Designing a nanobody against a C-type lysozyme inhibitor domain

Our target is an alphaproteobacterial protein containing a C-type lysozyme inhibitor domain, and our sequence may represent just one domain of it. The site combines strands that carry several arginines, a tryptophan and some alanines with neighboring loops, one of them rich in alanine.

Here is the target: MRSLLIALPLFAMLASPAHATGGFVCRTAAEPAIEIAVGFGHTAGSALFAHRLQVDGRDVPVEAPQWWLDDGELRLVLTDPQANERLAVVKAVRKGDAYDGSVLYQGRHHWIRCRES

And here is the binder we start from, a nanobody: QVQLVESGGALVQPGGSLRLSCAASGFTFSAPISRWYRQAPGKEREWVATIMYRDNITAYEDSVKGRFTISRDDARNTVYLQMNSLKPEDTAVYYCAKYFRVPNSIFSTVSWGQGTQVTVSS

Folding the sequences together gives this model.
Amino acid sequence: MRSLLIALPLFAMLASPAHATGGFVCRTAAEPAIEIAVGFGHTAGSALFAHRLQVDGRDVPVEAPQWWLDDGELRLVLTDPQANERLAVVKAVRKGDAYDGSVLYQGRHHWIRCRES
Amino acid sequence: QVQLVESGGALVQPGGSLRLSCAASGFTFSAPISRWYRQAPGKEREWVATIMYRDNITAYEDSVKGRFTISRDDARNTVYLQMNSLKPEDTAVYYCAKYFRVPNSIFSTVSWGQGTQVTVSS
């Protein structure tokens, strides 16, 4: 339904203007302290430029093979570098100037808020 | 780099109150989130409270809800932990952690303070 409208803008998408346009930082409030930072590409249509998972202040090596961002929702899948295992999955919906939802981490869901950075 | 200094830890009787402070010194960046942790002897460090600055969202570990309040003073670049109705179980070294944006990056780094001792003993 609303997803079809996203496809119409020809782009692609989640690739904003041809320049790097910024990214999102997602943070849990309670424990575990999870921070996920993603950067959108520097060129239209490119994959995520940057991605980082921190848990309790420690970096966890990840890749971000799958993501979706539109005016209504944000979804991220982070895996280990060889894509053998999903390490974190974010599903969030727009709430004002942020996206609120959950991150699935180690079998548990935690509230998470994502904001443009 | 940024240094965090906790203060306000003391010896206090059960039922008493303390206010901990965590001040940032040095060159300061925007810090979107601050957290308090504590570590009792022989135990792992545990999360106590979080404040998300832009949203004014706070969260607390269950055992401190209603007794502890995290707050901030943006002018002084300081975050506080008001601790009321203290119990012997609250005895620990209390640490603050602040998450700072790296300039020209979407990444954050975390800085930790050295800790301040809180002892609740009758």

Numbering runs sequentially along each chain, without an antibody scheme. All the structures and binding effects we discuss are computed estimates, which experiments would have to confirm. Each round mutates the best binder so far, which we call the reference.

1. We begin with I33→Q in CDR1 and F107→G in CDR3. The isoleucine rests against target R27, and the phenylalanine covers target A37, A50 and R52. The calculation strongly favors the pair, and both mutations enter the reference. Neither new residue makes much contact, but binder R35 gains a hydrogen bond to the backbone of target A30, and binder I106 reaches target A50. Binder R101 also comes near the like-charged target R27. Removing the ring may let CDR3 settle against the strands, though we cannot credit either mutation separately.

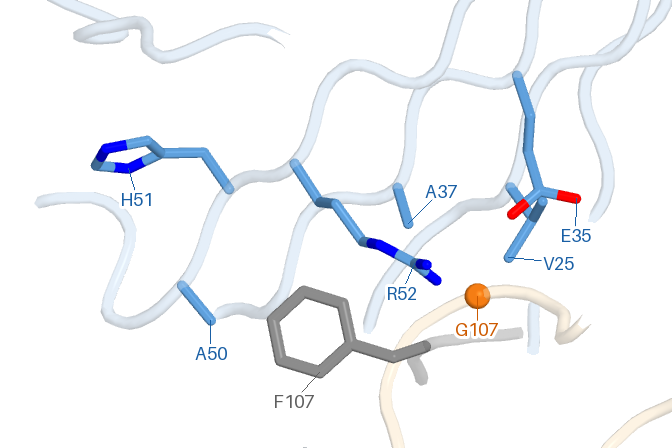
F107→G is shown near target A37, A50 and R52, with the old side chain in gray, the new residue in orange and the target's residues in blue. The close-ups each come from a single predicted structure, whose polar contacts are dashed; a bond that most other predictions lack is treated as absent in the text.

2. Next comes S108→M in CDR3. The serine's hydroxyl hydrogen-bonds to target R27 and E35, and its backbone to target E35, R52 and Q54. By the model, this variant is far less likely to bind. Methionine lies against target E35 and Q54, but both hydroxyl bonds and the backbone bond to target R52 disappear. Elsewhere, binder Y99 gains contact with target A33, while binder I106 leaves target V38. Nonpolar contact seems a poor substitute for this polar network.

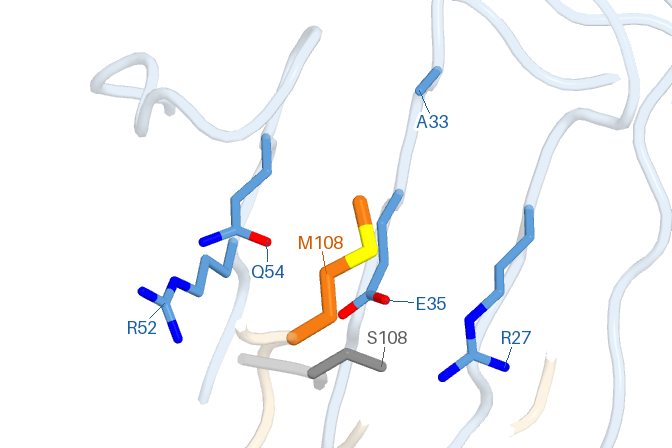
S108→M is shown among target R27, E35, R52 and Q54.

3. Now we combine R54→D in CDR2 with S108→Q. The arginine forms a salt bridge with target D97 and touches the like-charged target R115, while the serine makes the bonds we just saw. The combination is heavily disfavored by the calculation, which finds no reliable placement for the binder. Aspartate could attract target R115 but repel target D97, and glutamine may be too long for the serine's network. Either could be responsible.

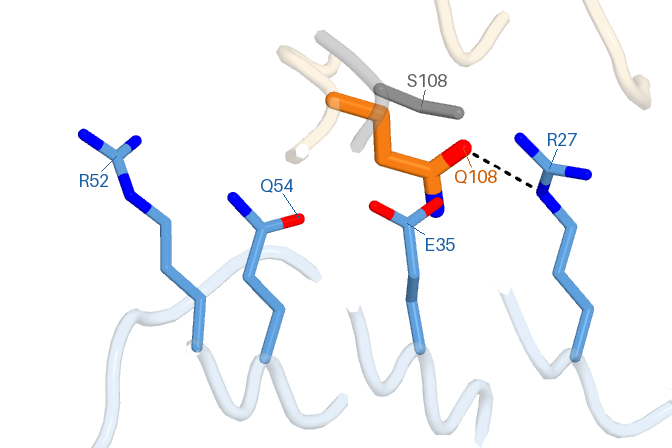
S108→Q appears with target R27, E35, R52 and Q54.

4. Consider I106→Q, in CDR3. This isoleucine contacts target A37, V38, A50 and R52, and its backbone hydrogen-bonds to that arginine. Binding becomes much less likely, by the model, and the binder's position is uncertain. Glutamine offers the same backbone groups, so the probable trouble is a polar amide on a largely nonpolar patch, where it would shed water without finding good partners.

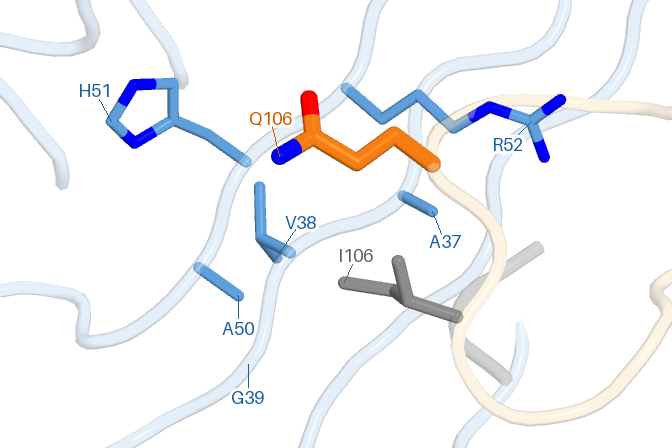
I106→Q is overlaid on the reference pose beside target A37, V38, A50 and R52.

5. This round pairs T50→F in CDR2 with G107→P. The threonine touches target A29 and hydrogen-bonds to its backbone, while the glycine only grazes target E35, A37 and R52. The calculation strongly disfavors the result and yields no dependable complex. Phenylalanine replaces a hydroxyl with bulk, and proline restricts a flexible backbone. Both are plausible costs, and this round cannot separate them.

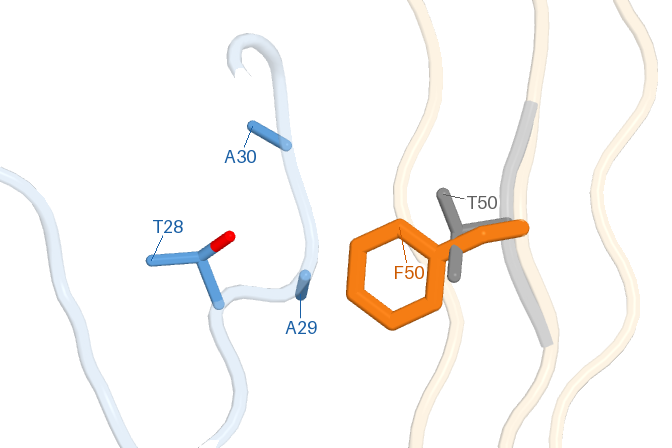
T50→F is laid onto the reference pose next to target T28, A29 and A30.

6. We turn to CDR1 for P32→L, where the binder's proline leans on target R27. The variant is about as likely to bind as the reference, by the model, so we keep proline. Leucine touches the same arginine. Binder S108 loses its hydrogen bond to target R27, while binder R101 no longer sits near that like charge. These effects may offset each other, or both may be minor.

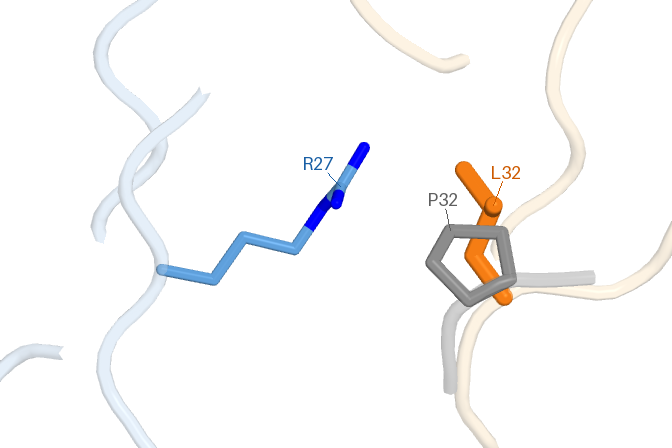
The binder's P32→L is shown beside target R27.

7. Next door we try Q33→V, replacing a glutamine that only brushes target R27 and T28. The calculation has no real preference, and glutamine stays. Valine makes firmer contact with target R27, but binder R35 loses its hydrogen bonds to the backbone of target A29 and A30. Position 33 thus appears tolerant, which hints, without proving it, that glycine 107 matters more in round 1.

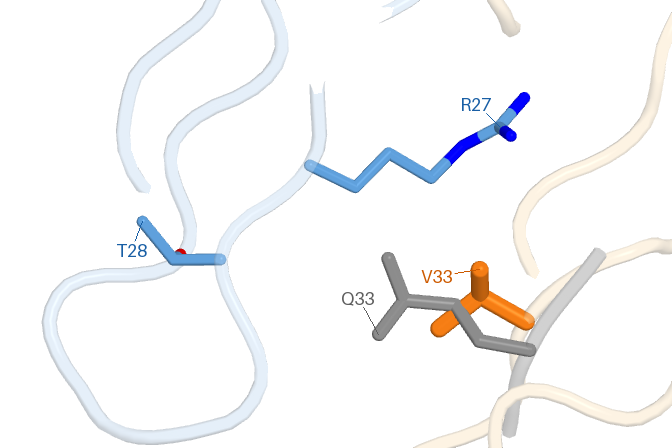
Q33→V appears alongside target R27 and T28.

8. Here T50→Y comes alone, changing the threonine that hydrogen-bonds to the backbone of target A29. The model makes this design far less likely to bind, with no trustworthy pose. Tyrosine has a hydroxyl too, but carries it at the far end of a ring. We can infer that the space against this target loop suits a short side chain.

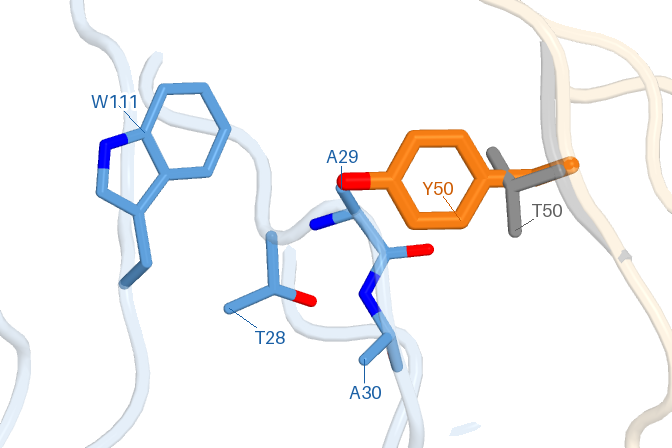
T50→Y is superimposed on the reference pose near target T28, A29, A30 and W111.

9. Now take P32→Y with G107→F. The binder's proline contacts target R27, and its glycine skims target E35, A37 and R52. Together the mutations are sharply disfavored by the calculation, and no clear docking emerges. Restoring phenylalanine may undo the gain of round 1. However, the starting design docks with that ring present, so the tyrosine may contribute as well.

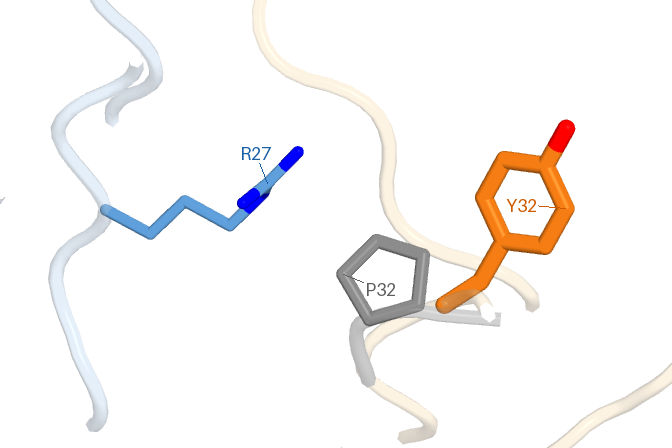
The binder's P32→Y is set on the reference pose by target R27.

10. In CDR2, I57→F replaces an isoleucine lying against target W111 and R113. This variant is much less likely to bind, by the model. The ring keeps contact with target W111 and reaches target A29, but gives up target R113. Binder W47 gains a backbone hydrogen bond to target E31, while binder S108 loses one to target Q54. Perhaps the ring shifts the whole binder, though these modest changes hardly explain so large a drop.

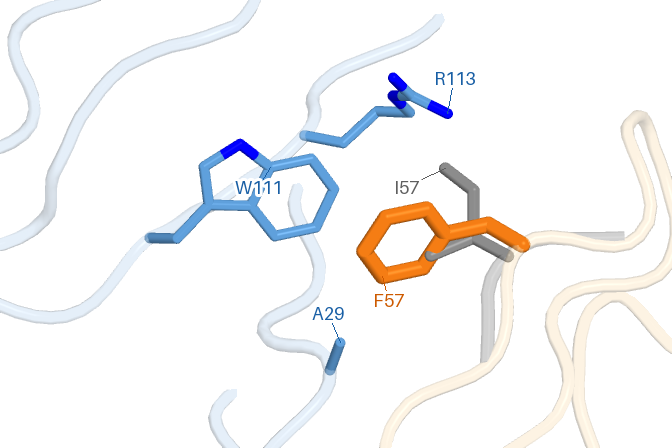
I57→F is shown with target A29, W111 and R113.

11. Staying in CDR2, we make M52→S and I57→D. The methionine touches target A29 and W111, and the isoleucine target W111 and R113. The calculation disfavors this pair by a wide margin and cannot place the binder with confidence. Two shorter, polar residues probably strip the nonpolar cover from the target tryptophan, whatever attraction aspartate might have for the nearby arginine.

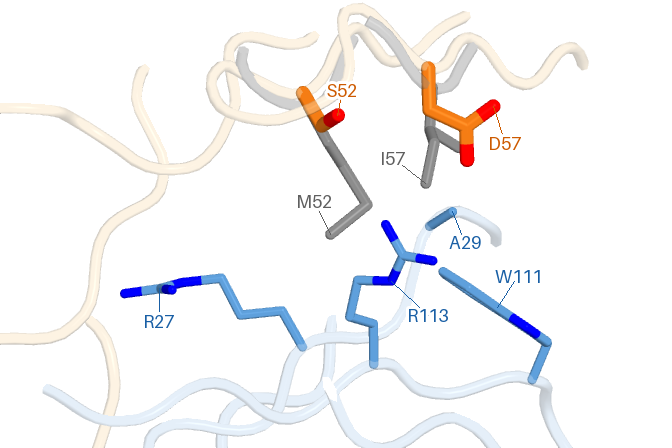
M52→S and I57→D are overlaid on the reference pose near target A29, W111 and R113.

12. With N104→R we change a CDR3 asparagine that has no persistent contact with the target. Binding is about equally likely, by the model, and the reference stands. Arginine finds no lasting partner either, so the extra length and charge presumably remain in solvent.

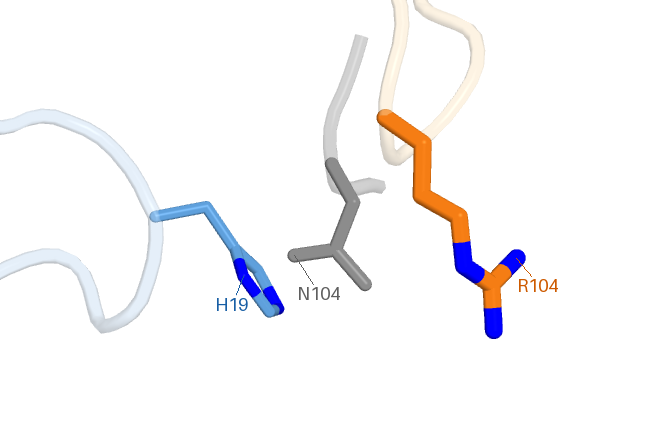
N104→R is drawn with target H19.

13. Also in CDR3 is Y99→W. The tyrosine makes only glancing contact with target A33, E35, Q54 and G57. This mutation is clearly favored by the calculation, and it joins the reference. Tryptophan rests on target A33 and hydrogen-bonds to target Q54. Its larger ring system, which carries an NH donor, seems to span a gap that tyrosine leaves open.

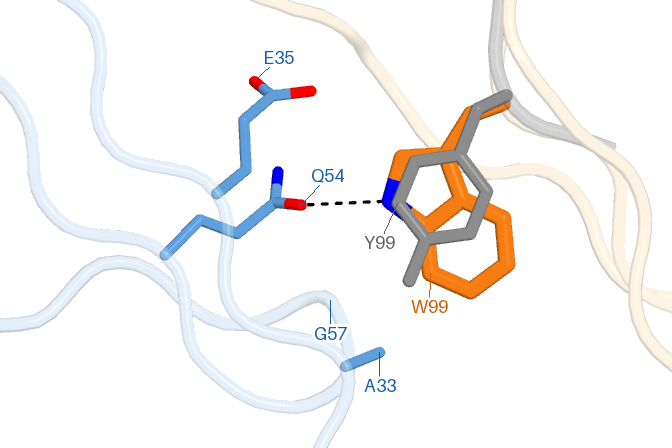
Y99→W appears among target A33, E35, Q54 and G57.

14. We next pair M52→F with W99→H. In this reference, the methionine touches target A29, and the tryptophan engages target A33 and Q54. By the model, the variant is far less likely to bind, and its pose is unresolved. A rigid phenyl ring may fit poorly where methionine can bend, and histidine may fall short of the tryptophan's contacts. We cannot tell which dominates.

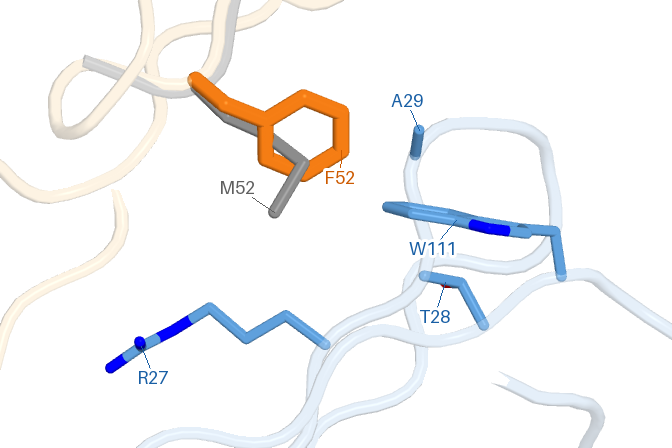
M52→F is laid onto the reference pose beside target R27, T28, A29 and W111.

15. With T50→E we revisit the threonine that sits on target A29 and bonds to its backbone. Glutamate is strongly disfavored by the calculation, leaving no credible complex to inspect. When charged, it cannot donate a hydrogen bond and is costly to bury. Like phenylalanine and tyrosine, it is also larger than threonine, so crowding could explain all three results.

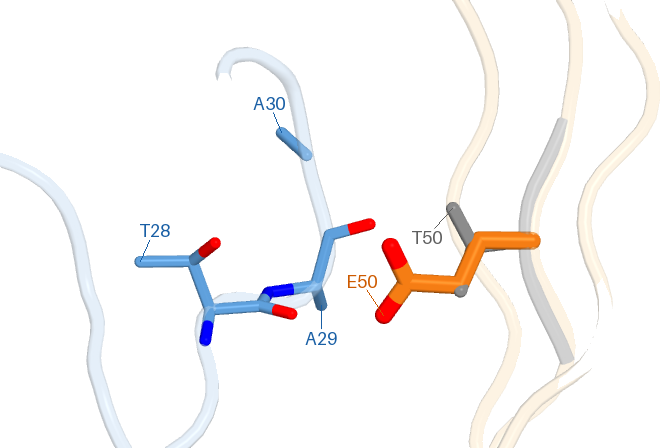
T50→E is placed on the reference pose by target T28, A29 and A30.

16. Now R35→S in CDR1 accompanies I57→M. The arginine hydrogen-bonds to the backbone of target T28 and A30 and touches target A33, while the isoleucine meets target W111 and R113. The modelled likelihood of binding falls steeply, and no definite arrangement appears. Serine is probably too short to reach across that loop, although exchanging a branched isoleucine for flexible methionine may also cost something.

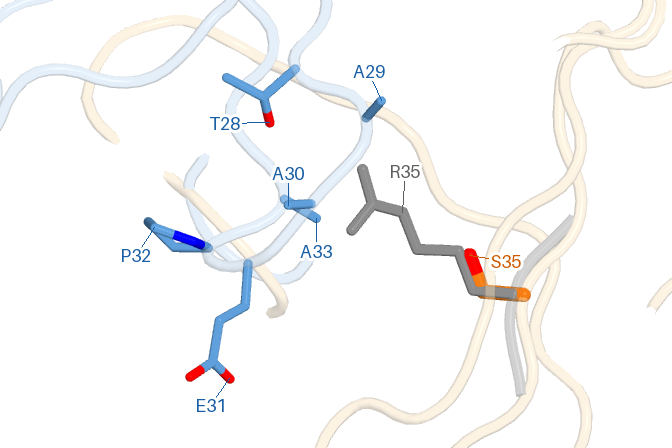
R35→S is superimposed on the reference pose along the target loop from T28 to A33.

17. This round brings R35→N and W99→S. Both original residues touch target A33, with the arginine bonding to the backbone of target T28 and A30 and the tryptophan to target Q54. The calculation heavily disfavors the pair and gives no reliable pose. Shortening both side chains likely removes support around target A33, though their individual shares remain unknown.

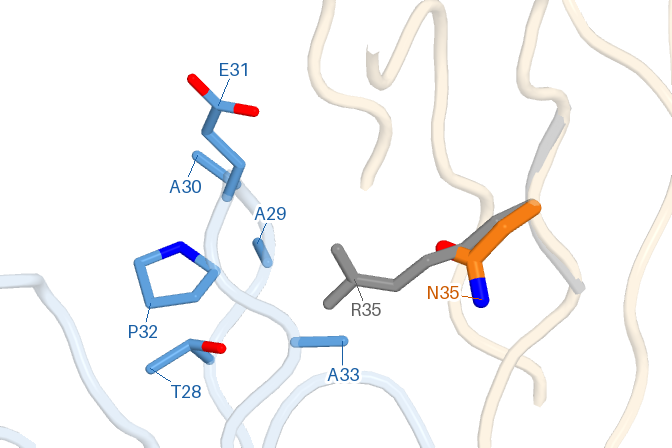
R35→N is overlaid on the reference pose near target T28, A30 and A33.

Our best design is therefore the reference from round 13, carrying I33→Q, Y99→W and F107→G. By the model, it is far more likely to bind than the start, and its interface is predicted with confidence.

Here is its sequence: QVQLVESGGALVQPGGSLRLSCAASGFTFSAPQSRWYRQAPGKEREWVATIMYRDNITAYEDSVKGRFTISRDDARNTVYLQMNSLKPEDTAVYYCAKWFRVPNSIGSTVSWGQGTQVTVSS

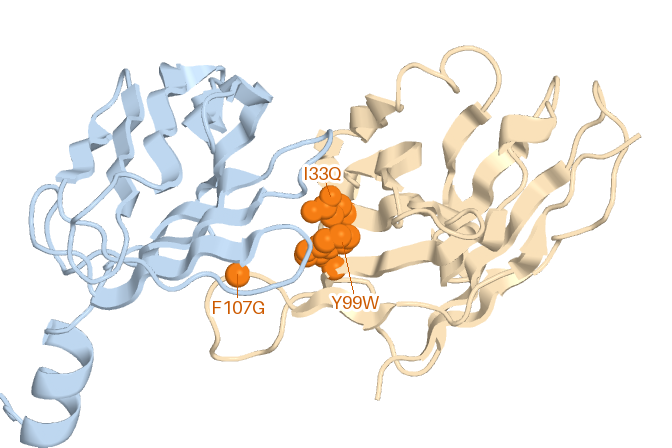
The whole final complex shows the target in pale blue and the binder in pale orange, with side chains that differ from the start as orange spheres.

So what does this target want? Along its alanine-rich loop, the predictions favor hydrogen bonds to the backbone, supplied by a long arginine at binder position 35 and a small threonine at 50. Around target A29 and W111, they favor aliphatic side chains, the binder's M52 and I57. Binder R54 and D55 add salt bridges to target D97 and to target R113 and R115, respectively, though neither is tested alone.

In the binder's CDR3, the predictions favor tryptophan at 99, nonpolar isoleucine at 106 and a compact, hydrogen-bonding serine at 108. Glycine appears to suit 107, although the evidence there, as at 35 and 52, comes only from paired mutations. Binder positions 32, 33 and 104 tolerate the single mutations tried. What the predictions advise against is bulk or negative charge at 50, a phenyl ring at 57, a polar amide at 106 and a longer side chain at 108.